Side-chain swaps in a minibinder against a Paenibacillus conserved domain protein

The target is a conserved domain protein from unclassified Paenibacillus, or possibly one domain of it: MRTEGSKAISASTEEANMVQSERPLMTLEETAEFLNLTEYQVKNIISSENALREQYGSEVGTLFPYIVVQHEIYVSKMGLISWLEDATRDRREY

The starting minibinder has 89 residues: SSRRESSEEGAEYKERLPRIIIRALRVFGRRLTLKYVQRIEAFVREAVERGFSIEEIERRALEVIERSGSPRELVRELERLLRELLRAS

Co-folded model of the target and the binder:
């Protein structure tokens, strides 16, 4: 536990930045910006994986990590980072 | 042509095509994306449209799946197989 005396401002700023950087959900627009893709490209990934799951069920495996809240798509940032690591390791082609 | 024969061909296709894809999914998992699935489906569809038996196509496709090391290798081998089948016919 660091003392508050000499690093209070720095530690507080770091904690605030960590909290902001750990936001759990991103909008579709934020996801596209994060990945350096268009929203169409992100939607295409989502829809292509949904099409496979709908047709072949659990055989498809883990999908792109989104949820829908009141008809809007939100993407788990932590899930997305894990998904991206797996997708790049697989050299997946969408 | 008989309606009965056409209906039986459609039913066999609908039964056997998913079996091919499910086997590929079980072998390759997450690596088998929609684009690869679509290329497998195109192989099967083209072969059947050219008059080959879906039963024989399924047998050949399953053999290729089991020996391929990747979805990319799988679809390249199926497309090569299709060319061989078309040249022999």
């Amino acid at each position: 536990m660091r003392t508050e005396g000499s690093k209070a401002i720095s530690a507080s700023t770091e904690e605030a930045n960590m909290v902001q950087s750990e936001r759990p959900l991103m909008t579709l627009e934020e996801t596209a910006e994060f990945l350096n893709l268009t929203e169409y490209q992100v939607k295409n990934i989502i829809s292509s994986e949904n099409a496979l799951r709908e047709q072949y069920g659990s055989e498809v495996g883990t999908l792109f990590p989104y949820i829908v809240v009141q008809h809007e798509i939100y993407v788990s940032k932590m899930g997305l980072i894990s998904w991206l690591e797996d997708a790049t390791r697989d050299r997946r082609e969408y | 042509s008989s309606r009965r024969e056409s209906s039986e061909e459609g039913a066999e296709y609908k039964e056997r095509l998913p079996r091919i894809i499910i086997r590929a999914l079980r072998v390759f998992g997450r690596r088998l994306t929609l684009k690869y699935v679509q290329r497998i489906e195109a192989f099967v569809r083209e072969a059947v449209e050219r008059g080959f038996s879906i039963e024989e196509i399924e047998r050949r496709a399953l053999e290729v799946i089991e020996r391929s090391g990747s979805p990319r290798e799988l679809v390249r081998e199926l497309e090569r197989l299709l060319r061989e089948l078309l040249r022999a016919s």

Every structure and binding outcome described here is a computational prediction rather than a measurement.

Problem: Weaker or stronger: the binder with L25Y?

Solution: Weaker, in the prediction. Leu25, in the binder's first helix, lies against the target's Tyr56 and Glu59. Tyrosine keeps Glu59 but trades Tyr56 for Val60. Elsewhere, binder Pro18 settles onto target Tyr56 while binder Thr33 loses target Tyr94, suggesting that the larger ring shifts the fit. The starting design remains the incumbent, the best so far, on which each step builds.

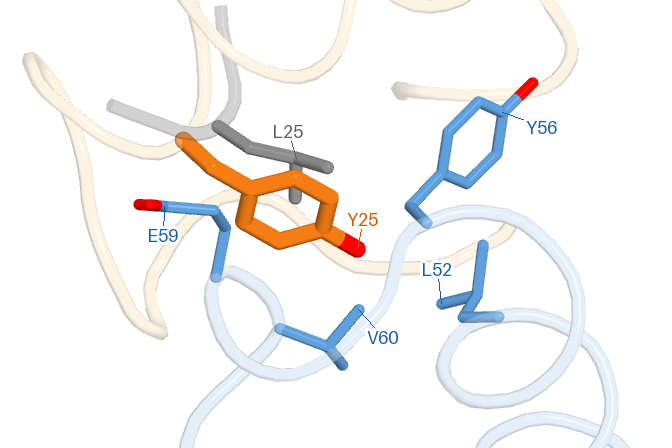
L25Y, with the old side chain gray, the new one orange, and target Leu52, Tyr56, Glu59 and Val60 blue. In every panel, a dashed line is a polar contact in that particular model; the text follows the consensus of the predictions, so the two can differ.

Problem: After V37F, how well does this binder bind?

Solution: Probably far less well. Val37, in the binder's second helix, makes a hydrophobic contact with target Leu52. With phenylalanine, no reliable pose emerges, perhaps because the ring overfills the space.

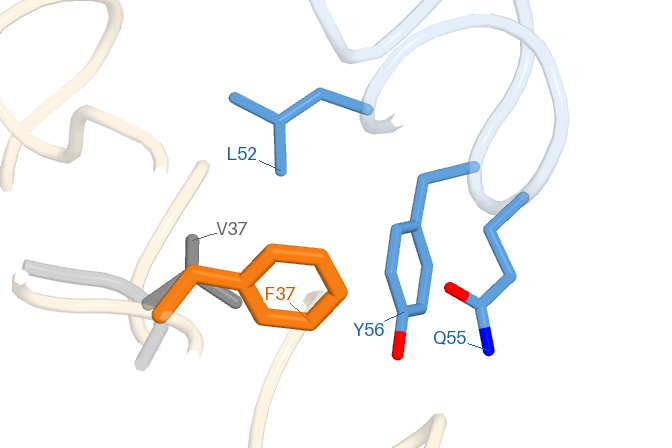
V37F beside target Leu52, Gln55 and Tyr56.

Problem: Is R30F/K35M likely to hurt the interaction with the target?

Solution: Yes, it is predicted to hurt badly. The binder's loop residue Arg30 rests against target Arg92 despite their like charges, while binder Lys35 contacts target Glu93 and Tyr94 and hydrogen-bonds to the latter's backbone. The more hydrophobic variant cannot be placed with confidence, and either swap could be responsible.

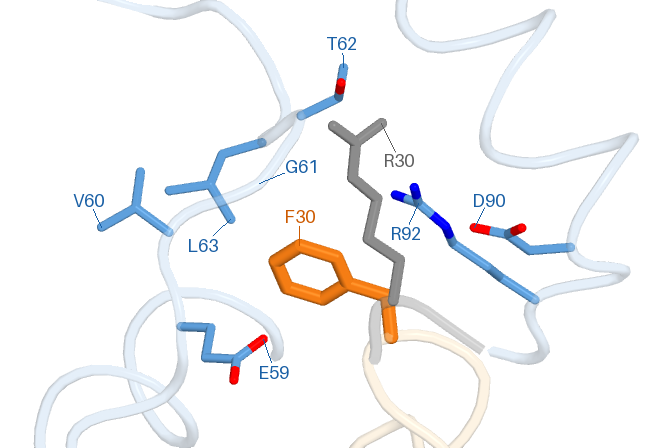
R30F near target Val60, Thr62, Asp90 and Arg92.

Problem: Would T33Y/E41N be a step backward for this binder?

Solution: Yes, modelled binding worsens sharply. Binder Thr33, in the loop, touches target Arg92 and Tyr94 and hydrogen-bonds to the Glu93 backbone. Binder Glu41, in the second helix, hydrogen-bonds to target Tyr56. The variant has no dependable pose, possibly because one or both bonds are disturbed.

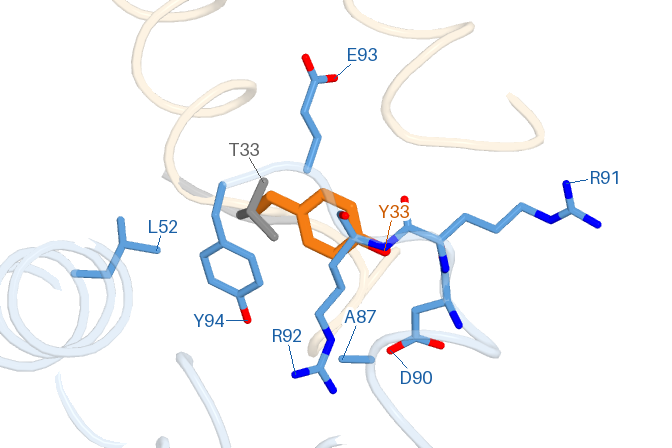
T33Y laid onto the earlier pose, with target Arg92, Glu93 and Tyr94.

Problem: Weaker or stronger: the binder with R26K/Y36P?

Solution: Weaker, as computed. Binder Arg26, in the first helix, forms a salt bridge with target Glu59; lysine keeps the contact without the bridge. Binder Tyr36 grazes target Glu93, whereas proline makes no lasting contact and may strain the second helix. Binder Leu34 gains target Ala51, but binder Lys35 loses target Glu93. The two swaps' effects cannot be separated.

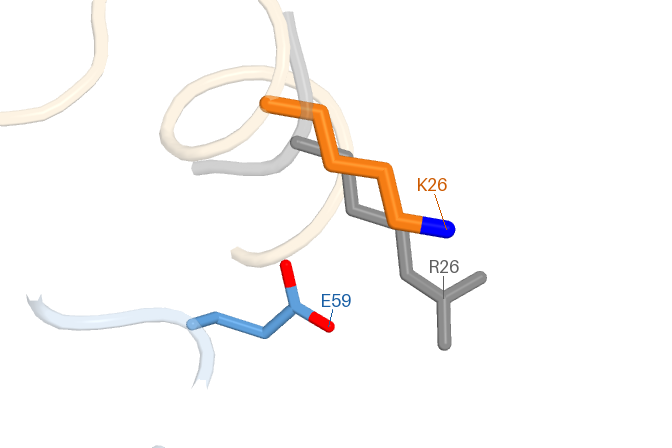
R26K beside target Glu59.

Problem: After L32K, how well does this binder bind?

Solution: Probably about as well as before. Leu32, in the binder's loop, only brushes target Leu52. Lysine forms a salt bridge with target Glu93, but the binder sits differently, so the bridge is not simply added to the old interface. The incumbent stays.

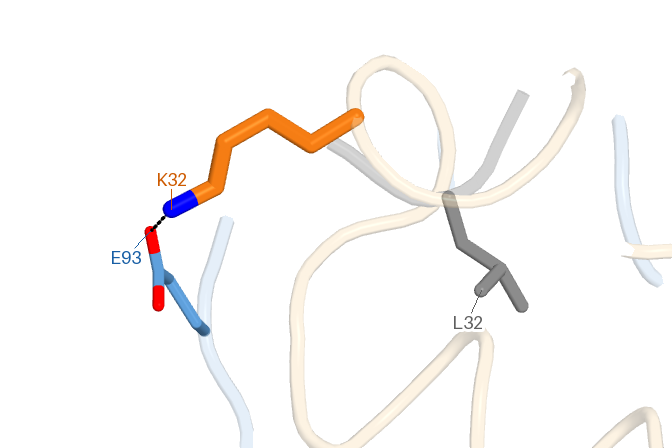
L32K and target Glu93, with the old binder laid onto the new pose.

Problem: Is R30E/V37R likely to harm binding?

Solution: Yes, a large loss is expected. Glutamate at binder position 30 might seem a better neighbour for target Arg92, but arginine at 37 puts a long, charged chain where valine meets target Leu52. No convincing complex results, and the charge reversal cannot be judged alone.

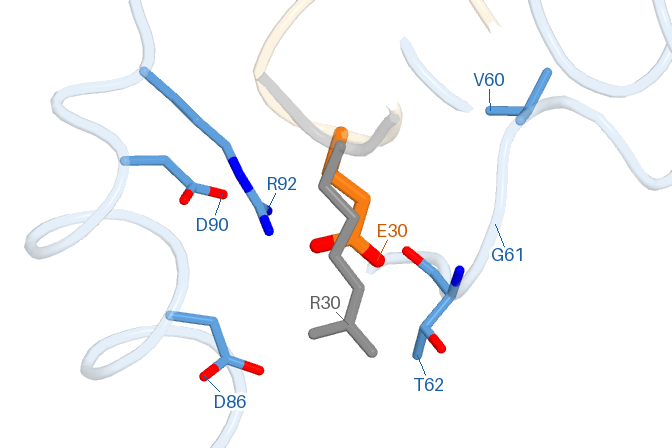
R30E laid onto the earlier pose, with target Asp86, Asp90 and Arg92.

Problem: Would L32F set this binder back?

Solution: Yes, predicted binding falls steeply, and the pose becomes uncertain. Binder Leu32 hardly reaches target Leu52, so its contacts do not explain why lysine is tolerated here and phenylalanine is not.

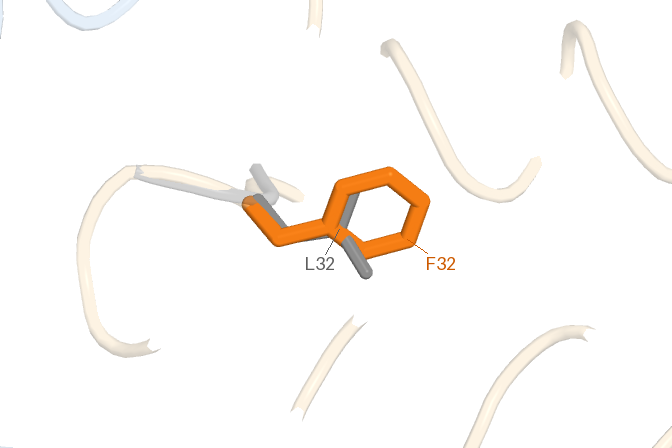
L32F, with no target residue close enough to draw.

Problem: Weaker or stronger: the binder with I21L?

Solution: Much weaker, by prediction. Ile21, in the binder's first helix, leans on target Tyr56, while the leucine variant finds no reliable placement. The two side chains are equally large, so shape may matter: isoleucine branches closer to the backbone.

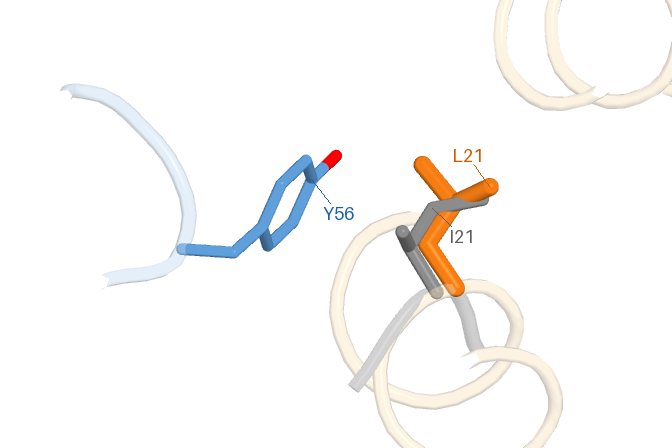
I21L beside target Tyr56.

Problem: After P18A, how well does this binder bind?

Solution: Probably less well. Proline and alanine both just skim target Tyr56 from the binder's first helix, so the contacts leave the loss unexplained.

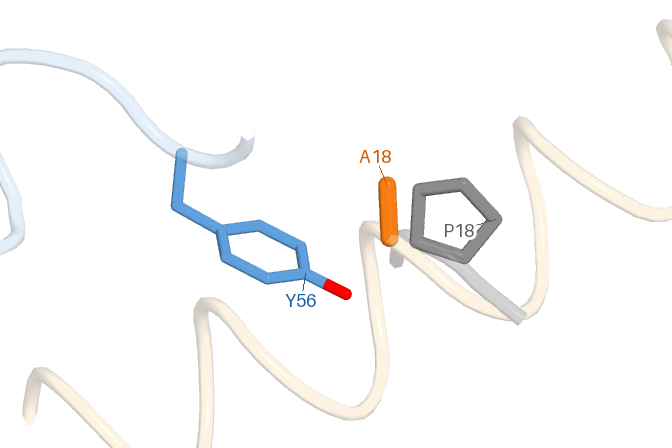
P18A near target Tyr56.

Problem: Is I21V/L34P likely to hurt the interaction?

Solution: No, it is actually predicted to help. Binder Val21 keeps isoleucine's contact with target Tyr56. At the start of the binder's second helix, Leu34 touches target Ser48 and Leu52; Pro34 keeps both and adds Glu49 and Tyr94. Proline often suits a helix's first turn, and its compact ring may nestle more closely, though neither swap is tested alone. Both enter the new incumbent.

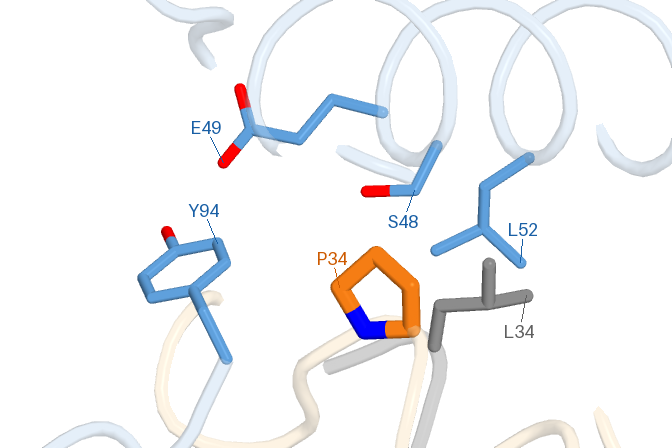
L34P among target Ser48, Glu49, Leu52 and Tyr94.

Problem: Would V21F be a step backward?

Solution: Yes, a large one in the model. Binder Val21 fits against target Tyr56, but phenylalanine leaves no trustworthy pose. Together with the leucine result, this suggests a need for a compact side chain branched at its beta carbon.

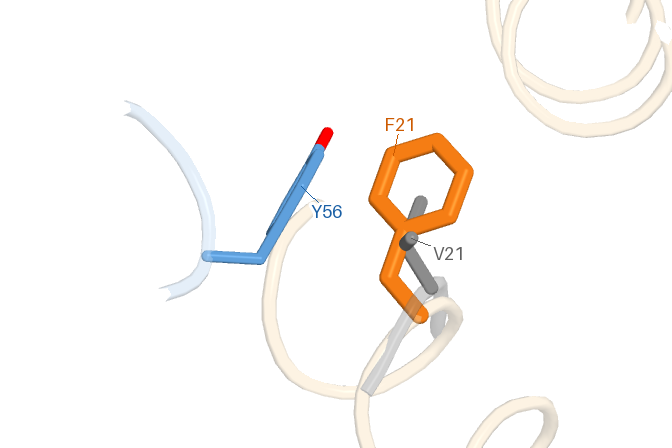
V21F laid onto the earlier pose, beside target Tyr56.

Problem: Weaker or stronger: the binder with Y36F?

Solution: Stronger, as predicted. In the incumbent's second helix, Tyr36 lies against target Glu93 and hydrogen-bonds to it. Phenylalanine gives up the bond and keeps the packing. The contacts alone do not explain the gain; perhaps the bond fails to repay the cost of stripping water from the hydroxyl. Y36F joins I21V/L34P in the incumbent.

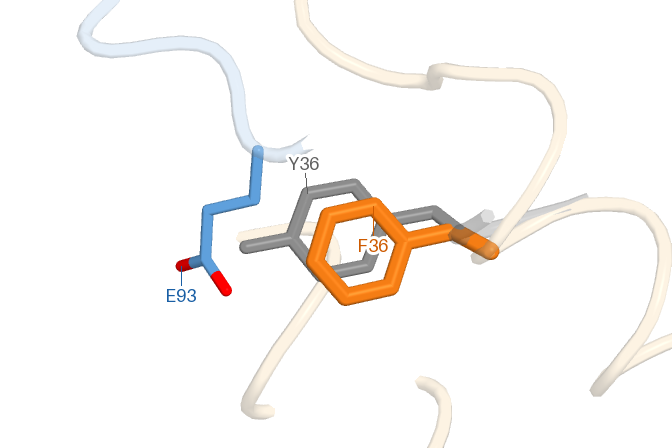
Y36F beside target Glu93.

Problem: After V21L/K35E, how well does this binder bind?

Solution: Probably far less well, and in a different pose. Binder Leu21 still meets target Tyr56. Binder Lys35, in the second helix, touches target Tyr94 and forms a salt bridge with Glu93, whereas glutamate holds no steady contact. Charge repulsion is plausible, but leucine at 21 also fares badly in the starting design and may share the blame.

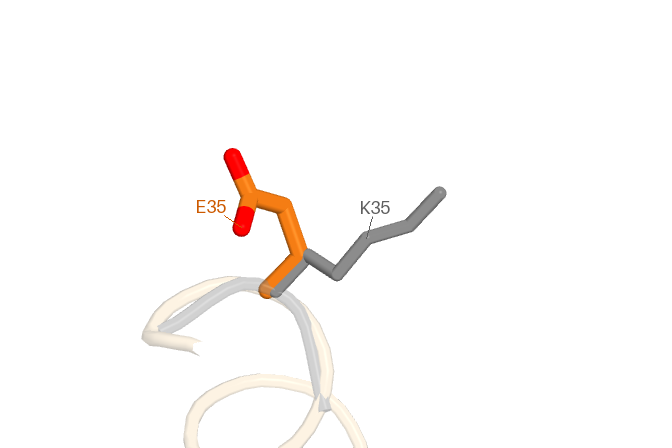
K35E, with the old binder laid onto the new pose and no target residue near enough to draw.

Problem: Is R31Y/E41D likely to damage the interaction?

Solution: Yes, severely, according to the prediction. Binder Arg31, in the loop, contacts target Asp90, and binder Glu41 hydrogen-bonds to target Tyr56. The variant has no credible placement. Tyrosine removes a positive charge and aspartate shortens the reach, and either could matter.

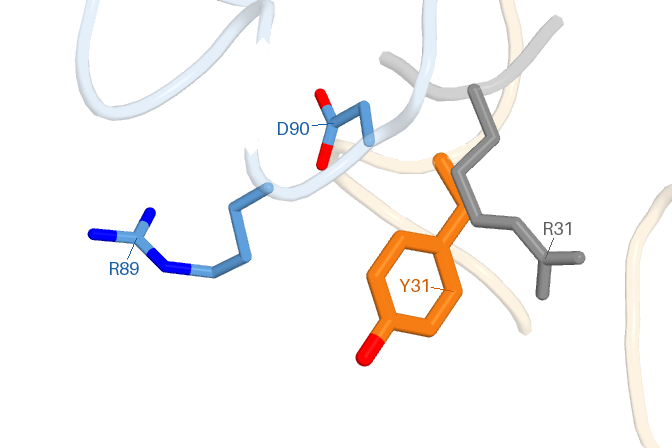
R31Y near target Arg89 and Asp90.

Problem: Would R31Y alone be a step backward?

Solution: Yes, computed binding worsens greatly, with no secure pose even though binder Glu41 is retained. This swap is therefore enough for a large loss, possibly because target Asp90 favors a flexible, positive neighbour. The effect of E41D alone remains unknown.

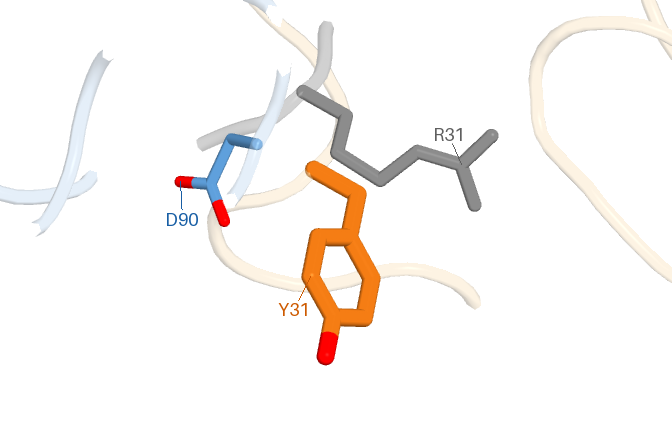
R31Y beside target Asp90.

Problem: Weaker or stronger: the binder with R30Y/R72N?

Solution: Much weaker, as modelled. The incumbent's Arg30 forms a salt bridge with target Asp86, although target Arg89 and Arg92 are close; tyrosine instead meets target Gly61 and Leu63. Arg72, in the binder's fourth helix, pairs with target Glu93; asparagine merely grazes target Asp90 and Arg91. Binder Arg31 and Arg39 gain bridges to target Asp90 and Glu93 respectively, while binder Pro34 loses target Tyr94. The new bridges apparently fail to compensate, though neither swap can be singled out.

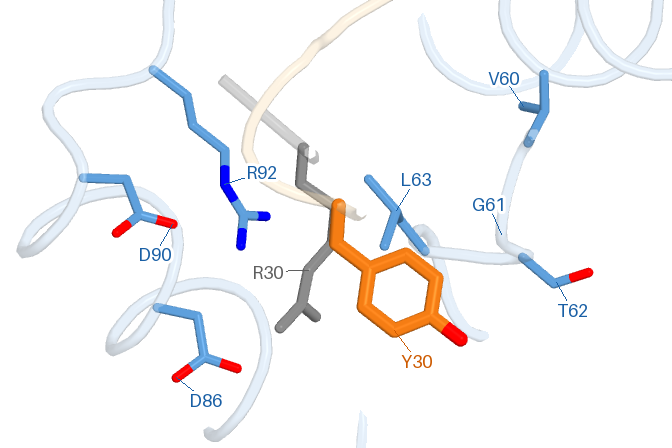
R30Y with target Gly61, Leu63, Asp86 and Arg92.

The best design overall carries I21V/L34P/Y36F, has a confidently modelled interface, and is predicted to bind far better than the start: SSRRESSEEGAEYKERLPRIVIRALRVFGRRLTPKFVQRIEAFVREAVERGFSIEEIERRALEVIERSGSPRELVRELERLLRELLRAS

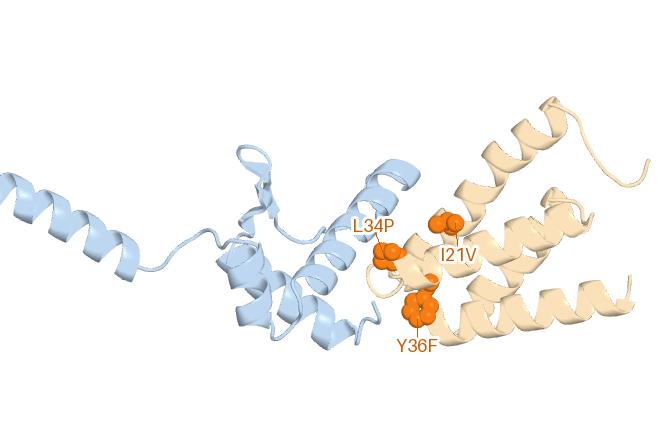
The final complex, with the target pale blue, the binder pale orange, and the side chains changed by I21V/L34P/Y36F as orange spheres.

Against the target's Ser48 to Val60 stretch, the predictions favor modestly sized hydrophobic side chains. These are binder valine or isoleucine at 21 on target Tyr56, binder Ile22 and Leu25 along target Glu59, and binder Pro34 and Val37 on target Leu52. Two polar links accompany them: binder Arg26 to target Glu59, and binder Glu41 to target Tyr56.

Near the target's C-terminus, they favor keeping positive binder residues: Arg30 by target Asp86, Arg31 by target Asp90, and Lys35 and Arg72 by target Glu93. Binder Thr33 holds that glutamate's backbone, and phenylalanine suits binder position 36 better than tyrosine.

The predictions argue against aromatic rings at binder positions 21, 25, 31, 32 and 37, leucine at 21, and alanine at 18. Replacing binder Arg26, Arg30, Thr33, Lys35, Glu41 or Arg72 also looks risky, although that evidence comes only from paired swaps.